# Nanobody design against a Pediococcus bacteriocin immunity protein

Target, a bacteriocin immunity protein from Pediococcus (possibly one domain of it): MKKADLINAIDETYKDEEVKKNPDIREFLLKFAQQLSEGRDVGLISVKLSNAITDYSLKNDFIIPKALSDLYAIAAKNAEKYRGIMSTNIWL

Starting nanobody (VHH): EVQLVESGGRLVRTGGSLRLSCAASGFISSLNVMGWFRQAPGKEREVVAAIVLLNGKTWHADSVKGRFTISRDNAKNTVYLQMNSLKPEDTAVYYCAANRNLQRILDGPDYWGQGTQVTVSS

Predicted structure:
């Protein structure tokens, strides 16, 4: 996935009505979008974003906005490729 | 479709230990979270533990923290529940569960196993 595509996915998530109401989610979304814009590696940011969404989810007993869950699916797929685990269906 | 098969449930004495296994098969690349639930006689099914499959981070219900540990084997598509310091109140049918999405695993998982009986005697 290209950097611009991940930035766009983050931006779409940021616009979600439930996400707008959540300062913790907004904070890490803006952070990662900025890091991507500054030239940080898409794979590395995908790993960090998926970890941030996981940490938020655990703290909230997996009650999270659907838009955030959808973003997780995108970030996790990129993170899997970055770590070199591809299409084998082994769990990390 | 995804199939979940639990094993390892048996009779154990109070204070004993037991490890449950849940093997996942089928379209498992769609799964993001797995967990364990239990249902004691006459009670509602309740969540025990969950694990995020990408990174292995875990969640445990307060009633089992320090005694039970969820884990996974990346190579075998299997999650485990290690149960230590077992009490009679842990007697229940234990169910493996899985979800395609990160959200709502604790109250609305997509897939269930058939269950495995754990009985803790005094």
């Amino acid at each position: 996935m290209k950097k611009a595509d991940l930035i766009n996915a983050i931006d779409e998530t940021y616009k979600d009505e439930e996400v707008k109401k959540n300062p913790d989610i907004r904070e890490f979304l803006l952070k990662f979008a900025q890091q991507l814009s500054e030239g940080r590696d898409v794979g590395l940011i995908s790993v960090k974003l998926s970890n941030a969404i996981t940490d938020y989810s655990l703290k909230n007993d997996f009650i999270i906005p659907k838009a955030l869950s959808d973003l997780y699916a995108i970030a996790a797929k990129n993170a899997e490729k970055y770590r070199g685990i591809m299409s084998t269906n082994i769990w990390l | 479709e995804v199939q979940l098969v639990e094993s390892g449930g048996r009779l154990v004495r109070t204070g004993g230990s037991l490890r449950l296994s849940c093997a996942a098969s089928g379209f498992i690349s769609s799964l993001n979270v797995m967990g364990w639930f239990r249902q004691a006689p006459g009670k509602e099914r309740e969540v025990v533990a969950a694990i995020v499959l990408l990174n292995g981070k875990t969640w445990h219900a307060d009633s089992v923290k320090g005694r039970f540990t969820i884990s996974r084997d990346n190579a075998k598509n299997t999650v485990y529940l290690q149960m230590n310091s077992l009490k009679p109140e842990d007697t229940a049918v234990y169910y493996c569960a899985a979800n395609r999405n990160l959200q709502r695993i604790l109250d609305g998982p997509d897939y269930w196993g058939q269950g495995t009986q754990v009985t803790v005697s005094s």

Residues are numbered sequentially along each chain, not by an antibody scheme. All structures and binding outcomes here are computed rather than measured.

## The site

The site is mostly helical, with important additions from loops. Target Phe62, in a loop, is surrounded by side chains from all three of the binder's CDR loops. CDR2 also meets the target helix carrying Asn51, Thr54 and Asp55, while CDR3 reaches target Asp61, Ile64, Lys66, Ser69 and Tyr72. Near the target's C terminus, Trp91 rests against CDR1, CDR2 and the framework.

Each variant is built from, and compared with, the best design so far, called the template.

## CDR1 beside target Tyr72

Relative to the starting design, Asn32Lys makes the predicted interaction with the target stronger. This CDR1 position lies against target Tyr72 before and after. Lysine's longer carbon chain may suit an aromatic ring better, but other contacts move too. Binder Leu102 reaches target Ile53 and binder Gln103 gains a hydrogen bond to the backbone of target Ile64, while some packing on target Trp91 and a hydrogen bond to target Thr54 disappear. This variant becomes the template.

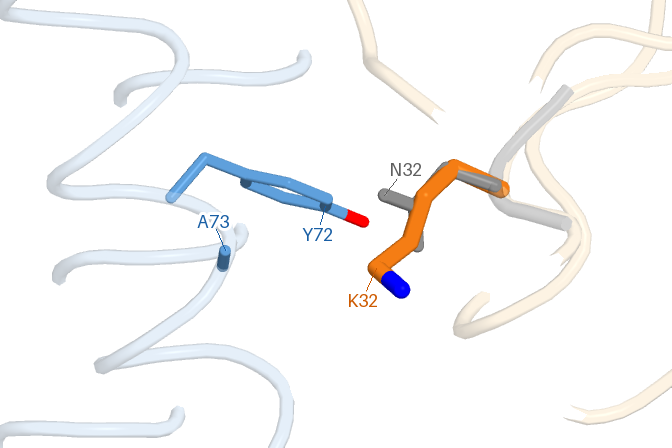
Asn32Lys beside target Tyr72 and Ala73, with the old side chain gray, the new one orange and target residues blue. Here and below, any dashes link polar atoms that lie close in one sampled model; some don't hold up in repeat predictions, and the text doesn't count them.

## CDR3 and its neighbors around target Phe62 and Ile64

Once Gln103Ile is made in CDR3, the modelled interaction is severely undermined. Isoleucine still touches target Ile64 and Ser69, but its hydrocarbon side chain cannot replace glutamine's hydrogen bond to the Ile64 backbone. Binder Val52 also loses touch with target Phe62. Either loss may matter in this template, which keeps its glutamine.

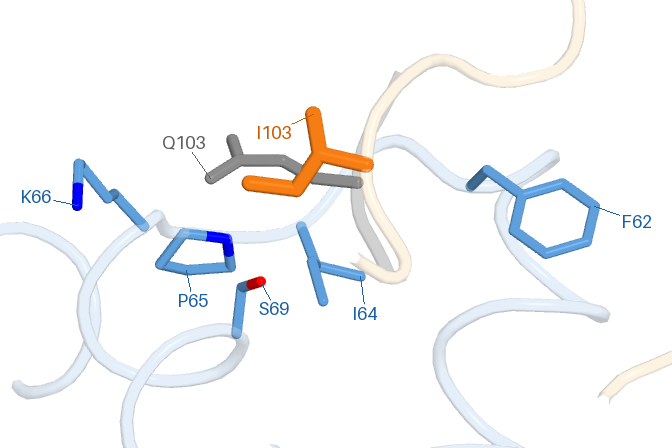
Gln103Ile with target Phe62, Ile64, Pro65, Lys66 and Ser69.

For the variant combining Leu54Phe in CDR2 with Leu102Asn and Arg104Tyr in CDR3, the computed verdict is highly detrimental. In the template, binder Leu54 lies against target Ala76 and Glu80, binder Leu102 sits among target Ile53, Ser57, Ile64 and Tyr72, and binder Arg104 pairs backbone to backbone with target Phe62. The variant cannot be placed reliably on the target. A polar amide in the largely nonpolar surroundings of position 102 is a plausible cause, though no change is isolated.

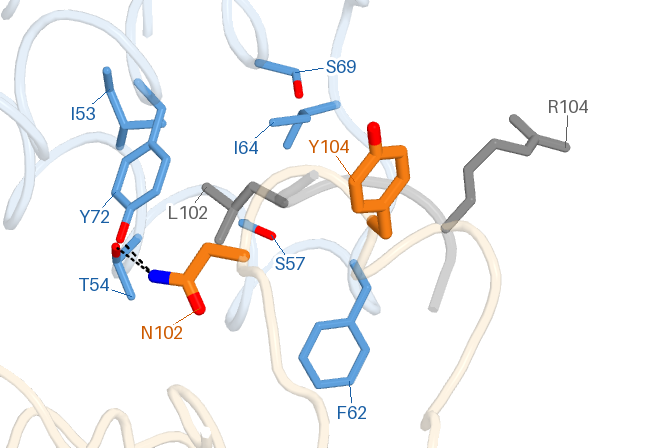
Leu102Asn and Arg104Tyr with target residues including Ile53, Phe62, Ile64 and Tyr72.

Relative to the template, Leu102Val makes the predicted interaction much weaker. Of the leucine's target partners, valine keeps only Tyr72. The binder shifts, its Val33 and Val52 leave target Phe62, and a new salt bridge from binder Lys32 to target Glu80 does not compensate. Valine is nonpolar but a carbon shorter, which suggests that this position needs leucine's reach.

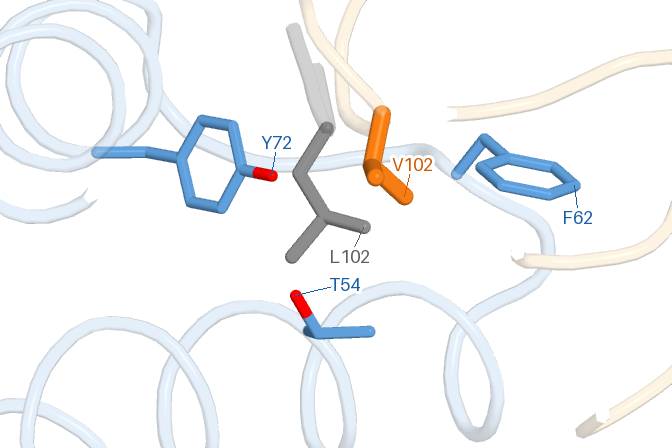
Leu102Val with target Thr54, Phe62 and Tyr72, the old binder laid onto the new pose.

With Ile105Asn in CDR3, the expected interaction is badly undermined. The isoleucine rests against the ring of target Phe62, and with asparagine no dependable binding arrangement emerges. A polar amide is probably a poor cover for that ring.

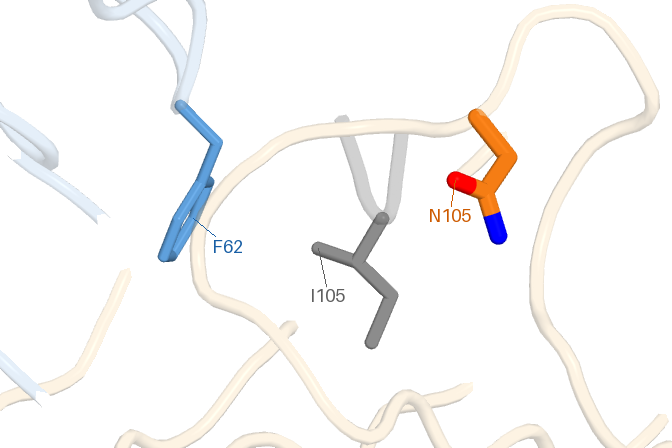
Ile105Asn beside target Phe62, the variant laid onto the template's pose.

The predicted verdict on Leu106Ile, at the next CDR3 position, is detrimental. Both side chains touch target Asp61 and Phe62, so the contacts do not explain the difference. Isoleucine branches closer to the backbone and may fit the same space less comfortably.

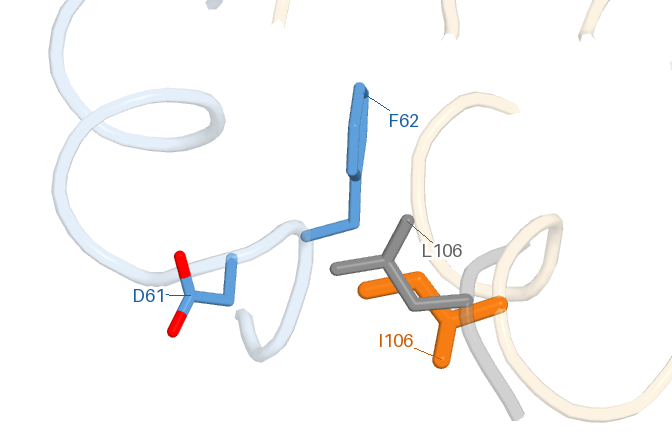
Leu106Ile beside target Asp61 and Phe62.

Compared with the template, Leu106Tyr makes the modelled interaction far weaker. Leucine's contacts with target Asp61 and Phe62 vanish, tyrosine finds no lasting partner, and binder Val52 also comes away from Phe62. The ring may be too bulky or rigid to settle where leucine does.

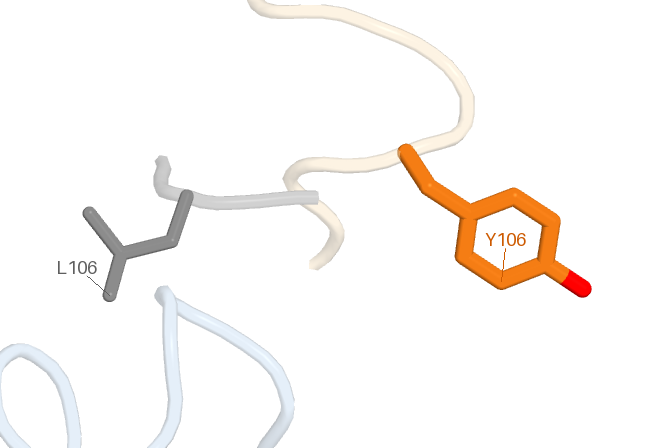
Leu106Tyr, the old binder laid onto the new pose, with no target residue close enough to draw.

Once Gly108Ser is made in CDR3, the predicted interaction is strengthened. Neither residue holds a steady contact with the target. Elsewhere, binder Ala50 leaves target Phe62 and binder Leu102 leaves target Ile53 and Ser57, so the contacts do not account for the gain. Serine allows fewer backbone conformations than glycine and might steady the loop. The template now carries Lys32 and Ser108.

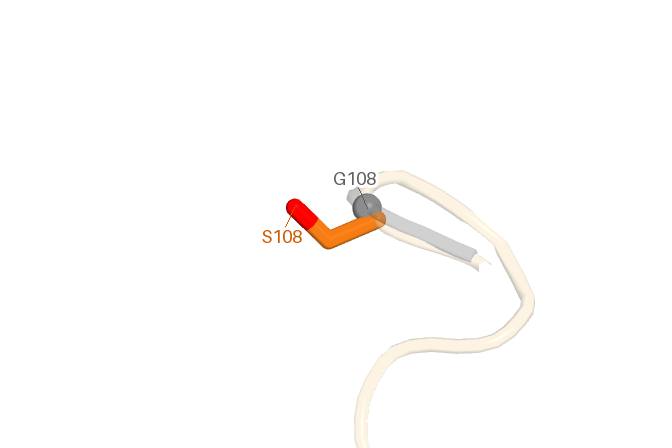
Gly108Ser, with no target residue near enough to be shown.

## The edge at target Lys66 and Ser69, and the flanking helices

For Gln103Ile on this newer template, the computed verdict is detrimental. The hydrogen bond to the backbone of target Ile64 is lost again, this time along with the packing on that residue. Isoleucine keeps contact with target Lys66 and Ser69, and binder Ala50 returns to target Phe62. The penalty is milder than before, but on its own isoleucine seems not to repay what glutamine provides.

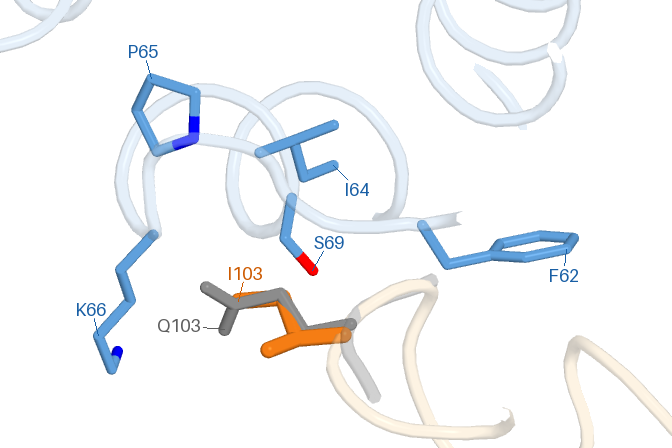
Gln103Ile in the Ser108 template, with target Phe62, Ile64, Pro65, Lys66 and Ser69.

Relative to the template, Val33Leu, Leu54Tyr and Gln103Tyr, one in each CDR, make the predicted interaction much weaker. Binder Leu33 stays on target Phe62, but binder Val52 and Leu102 lose it. Binder Tyr54 lies against target Ser50 and Arg83, giving up target Ala76, Glu80 and a backbone hydrogen bond to Arg83. Binder Tyr103 keeps glutamine's packing without its hydrogen bond. Three larger side chains may crowd the interface, though their effects cannot be separated.

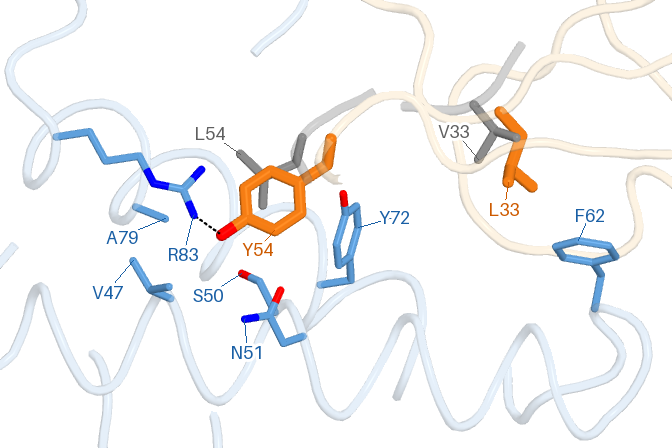
Leu54Tyr and Val33Leu with target residues including Ser50, Phe62, Tyr72 and Arg83.

Once Asn101Lys, Gln103Ile and Arg104Gly are made together in CDR3, the modelled interaction is strengthened. Binder position 101 goes from grazing target Ser69 to placing a positive charge near target Lys66, normally an unfavorable pairing. Binder Ile103 touches target Ile64, Lys66 and Ser69 without glutamine's hydrogen bond, and position 104 loses its backbone bond to target Phe62. The gains lie elsewhere, where binder Lys32 reaches target Ala76 and binder Trp59 settles against target Asp61.

These contacts do not readily explain the result. Since Gln103Ile alone is predicted to hurt, one or both companion changes must offset it or alter its setting, perhaps by letting the loop relax. All three pass into the template.

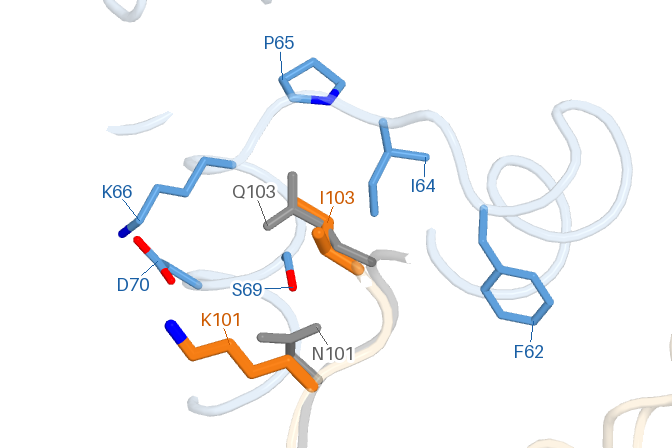
Gln103Ile and Asn101Lys with target residues including Ile64, Lys66, Ser69 and Asp70.

## CDR2 and CDR3 around target Asp61 and Phe62

For the CDR3 variant with Lys101Asn, Ile103Ser and Leu106Ser, the predicted verdict is highly detrimental. Binder Asn101 removes the charge near target Lys66 and only brushes target Ser69. Binder Ser103 retains just target Ile64, and binder Ser106 trades packing on target Asp61 and Phe62 for a hydrogen bond to the Asp61 backbone. Binder Lys32 also leaves target Tyr72 and Ala76. Lost nonpolar surface is a likely cause, but this variant cannot show which change matters most.

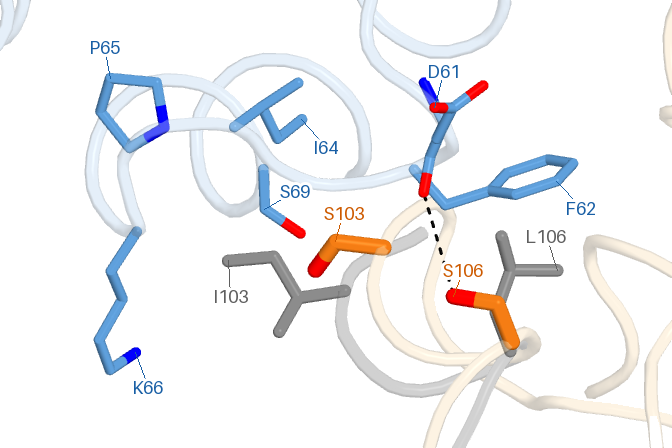
Ile103Ser and Leu106Ser with target residues including Asp61, Phe62, Ile64 and Lys66.

Against the template, Leu106Asn makes the expected interaction far weaker. Asparagine is close to leucine in size, yet it holds on to neither Asp61 nor Phe62 of the target. Among other rearrangements, binder Val52 leaves target Phe62 and binder Leu102 leaves target Ile64. Position 106 therefore appears to need nonpolar character as well as a suitable shape.

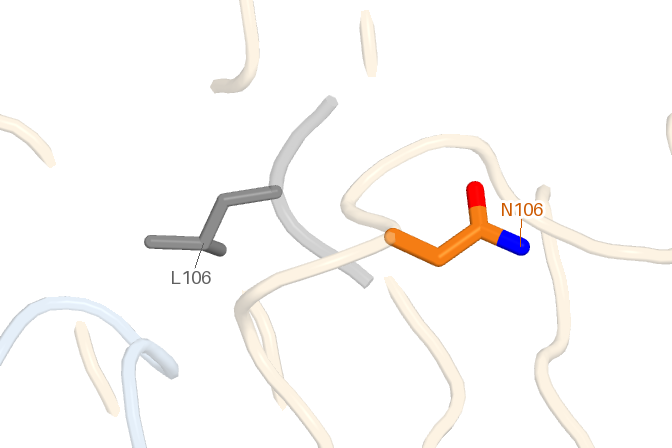
Leu106Asn, the old binder laid onto the new pose, with no target residue within drawing range.

With Leu54Asn and Asn55Asp in CDR2 and Leu102Ile in CDR3, the computed interaction is severely undermined. In the template, binder Leu54 covers target Ala76 and Ala79, binder Asn55 hydrogen-bonds to target Asn51, and binder Leu102 sits among target Phe62, Ile64 and Tyr72. The variant yields no trustworthy pose to compare. Added polarity against the alanines, a new negative charge and altered branching at position 102 could each contribute.

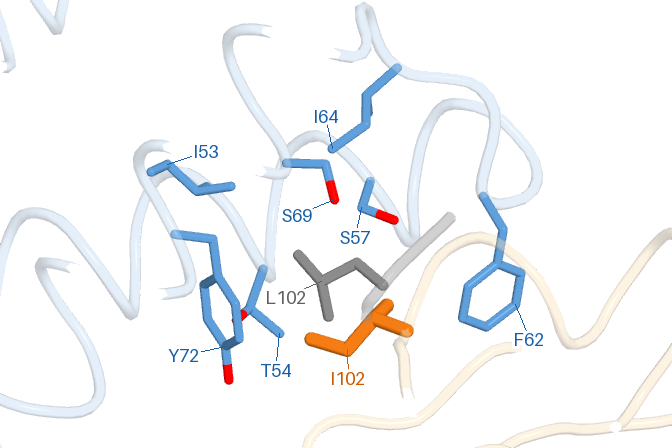
Leu102Ile with target residues including Ile53, Phe62, Ile64 and Tyr72.

The modelled verdict on Leu53Glu in CDR2, together with Ile103Thr and Ile105Asn in CDR3, is strongly detrimental. The original side chains lie, respectively, on target Trp91, on target Ile64, Lys66 and Ser69, and on target Phe62. All become more polar, and the binder can no longer be positioned with confidence. Ile105Asn does this alone in an earlier template, so it may be sufficient here, and the cost of the other two is unknown.

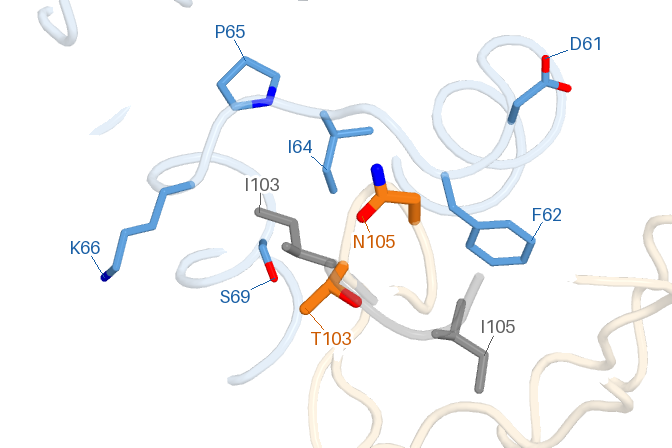
Ile103Thr and Ile105Asn with target residues including Phe62, Ile64, Lys66 and Ser69.

Relative to the template, Leu106Ser alone makes the predicted interaction much weaker. Serine only skims target Asp61 and does not reach target Phe62, and binder Trp59 loses its packing against Asp61. Renewed contacts from binder Ala50 to target Phe62 and from binder Leu102 to target Ser57 do not make up for it. Serine is probably too small and polar, in keeping with a preference for leucine's shape and chemistry here.

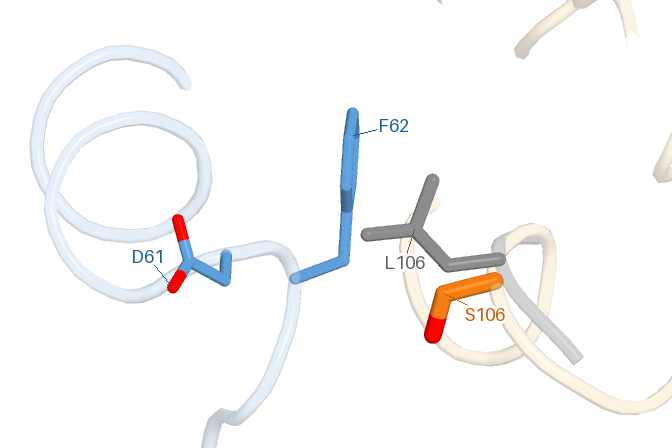
Leu106Ser beside target Asp61 and Phe62.

## The whole interface

The best design carries Asn32Lys, Asn101Lys, Gln103Ile, Arg104Gly and Gly108Ser. It is predicted to bind far better than the starting nanobody, and its interface is modelled with confidence.

Its sequence: EVQLVESGGRLVRTGGSLRLSCAASGFISSLKVMGWFRQAPGKEREVVAAIVLLNGKTWHADSVKGRFTISRDNAKNTVYLQMNSLKPEDTAVYYCAANRKLIGILDSPDYWGQGTQVTVSS

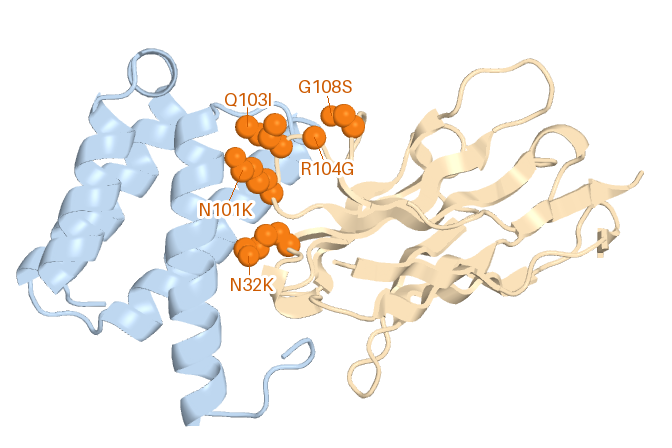
The final complex, with the target pale blue, the binder pale orange and side chains that differ from the start as orange spheres.

The predictions favor a nonpolar collar around target Phe62, formed by binder Val52, Trp59, Leu102, Ile105 and Leu106. The clearest preferences are for leucine at 102 and 106 and for isoleucine over asparagine at 105. The best model also keeps binder Met34 and Leu53 on target Trp91, binder Leu54 on target Ala76 and Ala79, a hydrogen bond from binder Asn55 to target Asn51, and a salt bridge from binder Lys57 to target Asp55, although none of these positions is tested alone.

Around that core, the predictions favor lysine at binder position 32, against target Tyr72, and serine at 108, away from the target. They favor binder Ile103 only in the company of Lys101 and Gly104, and otherwise prefer glutamine with its hydrogen bond. They argue against shortening Leu102, placing polar side chains at 105 or 106, and enlarging or rebranching Leu106, where even a conservative exchange is expected to weaken binding.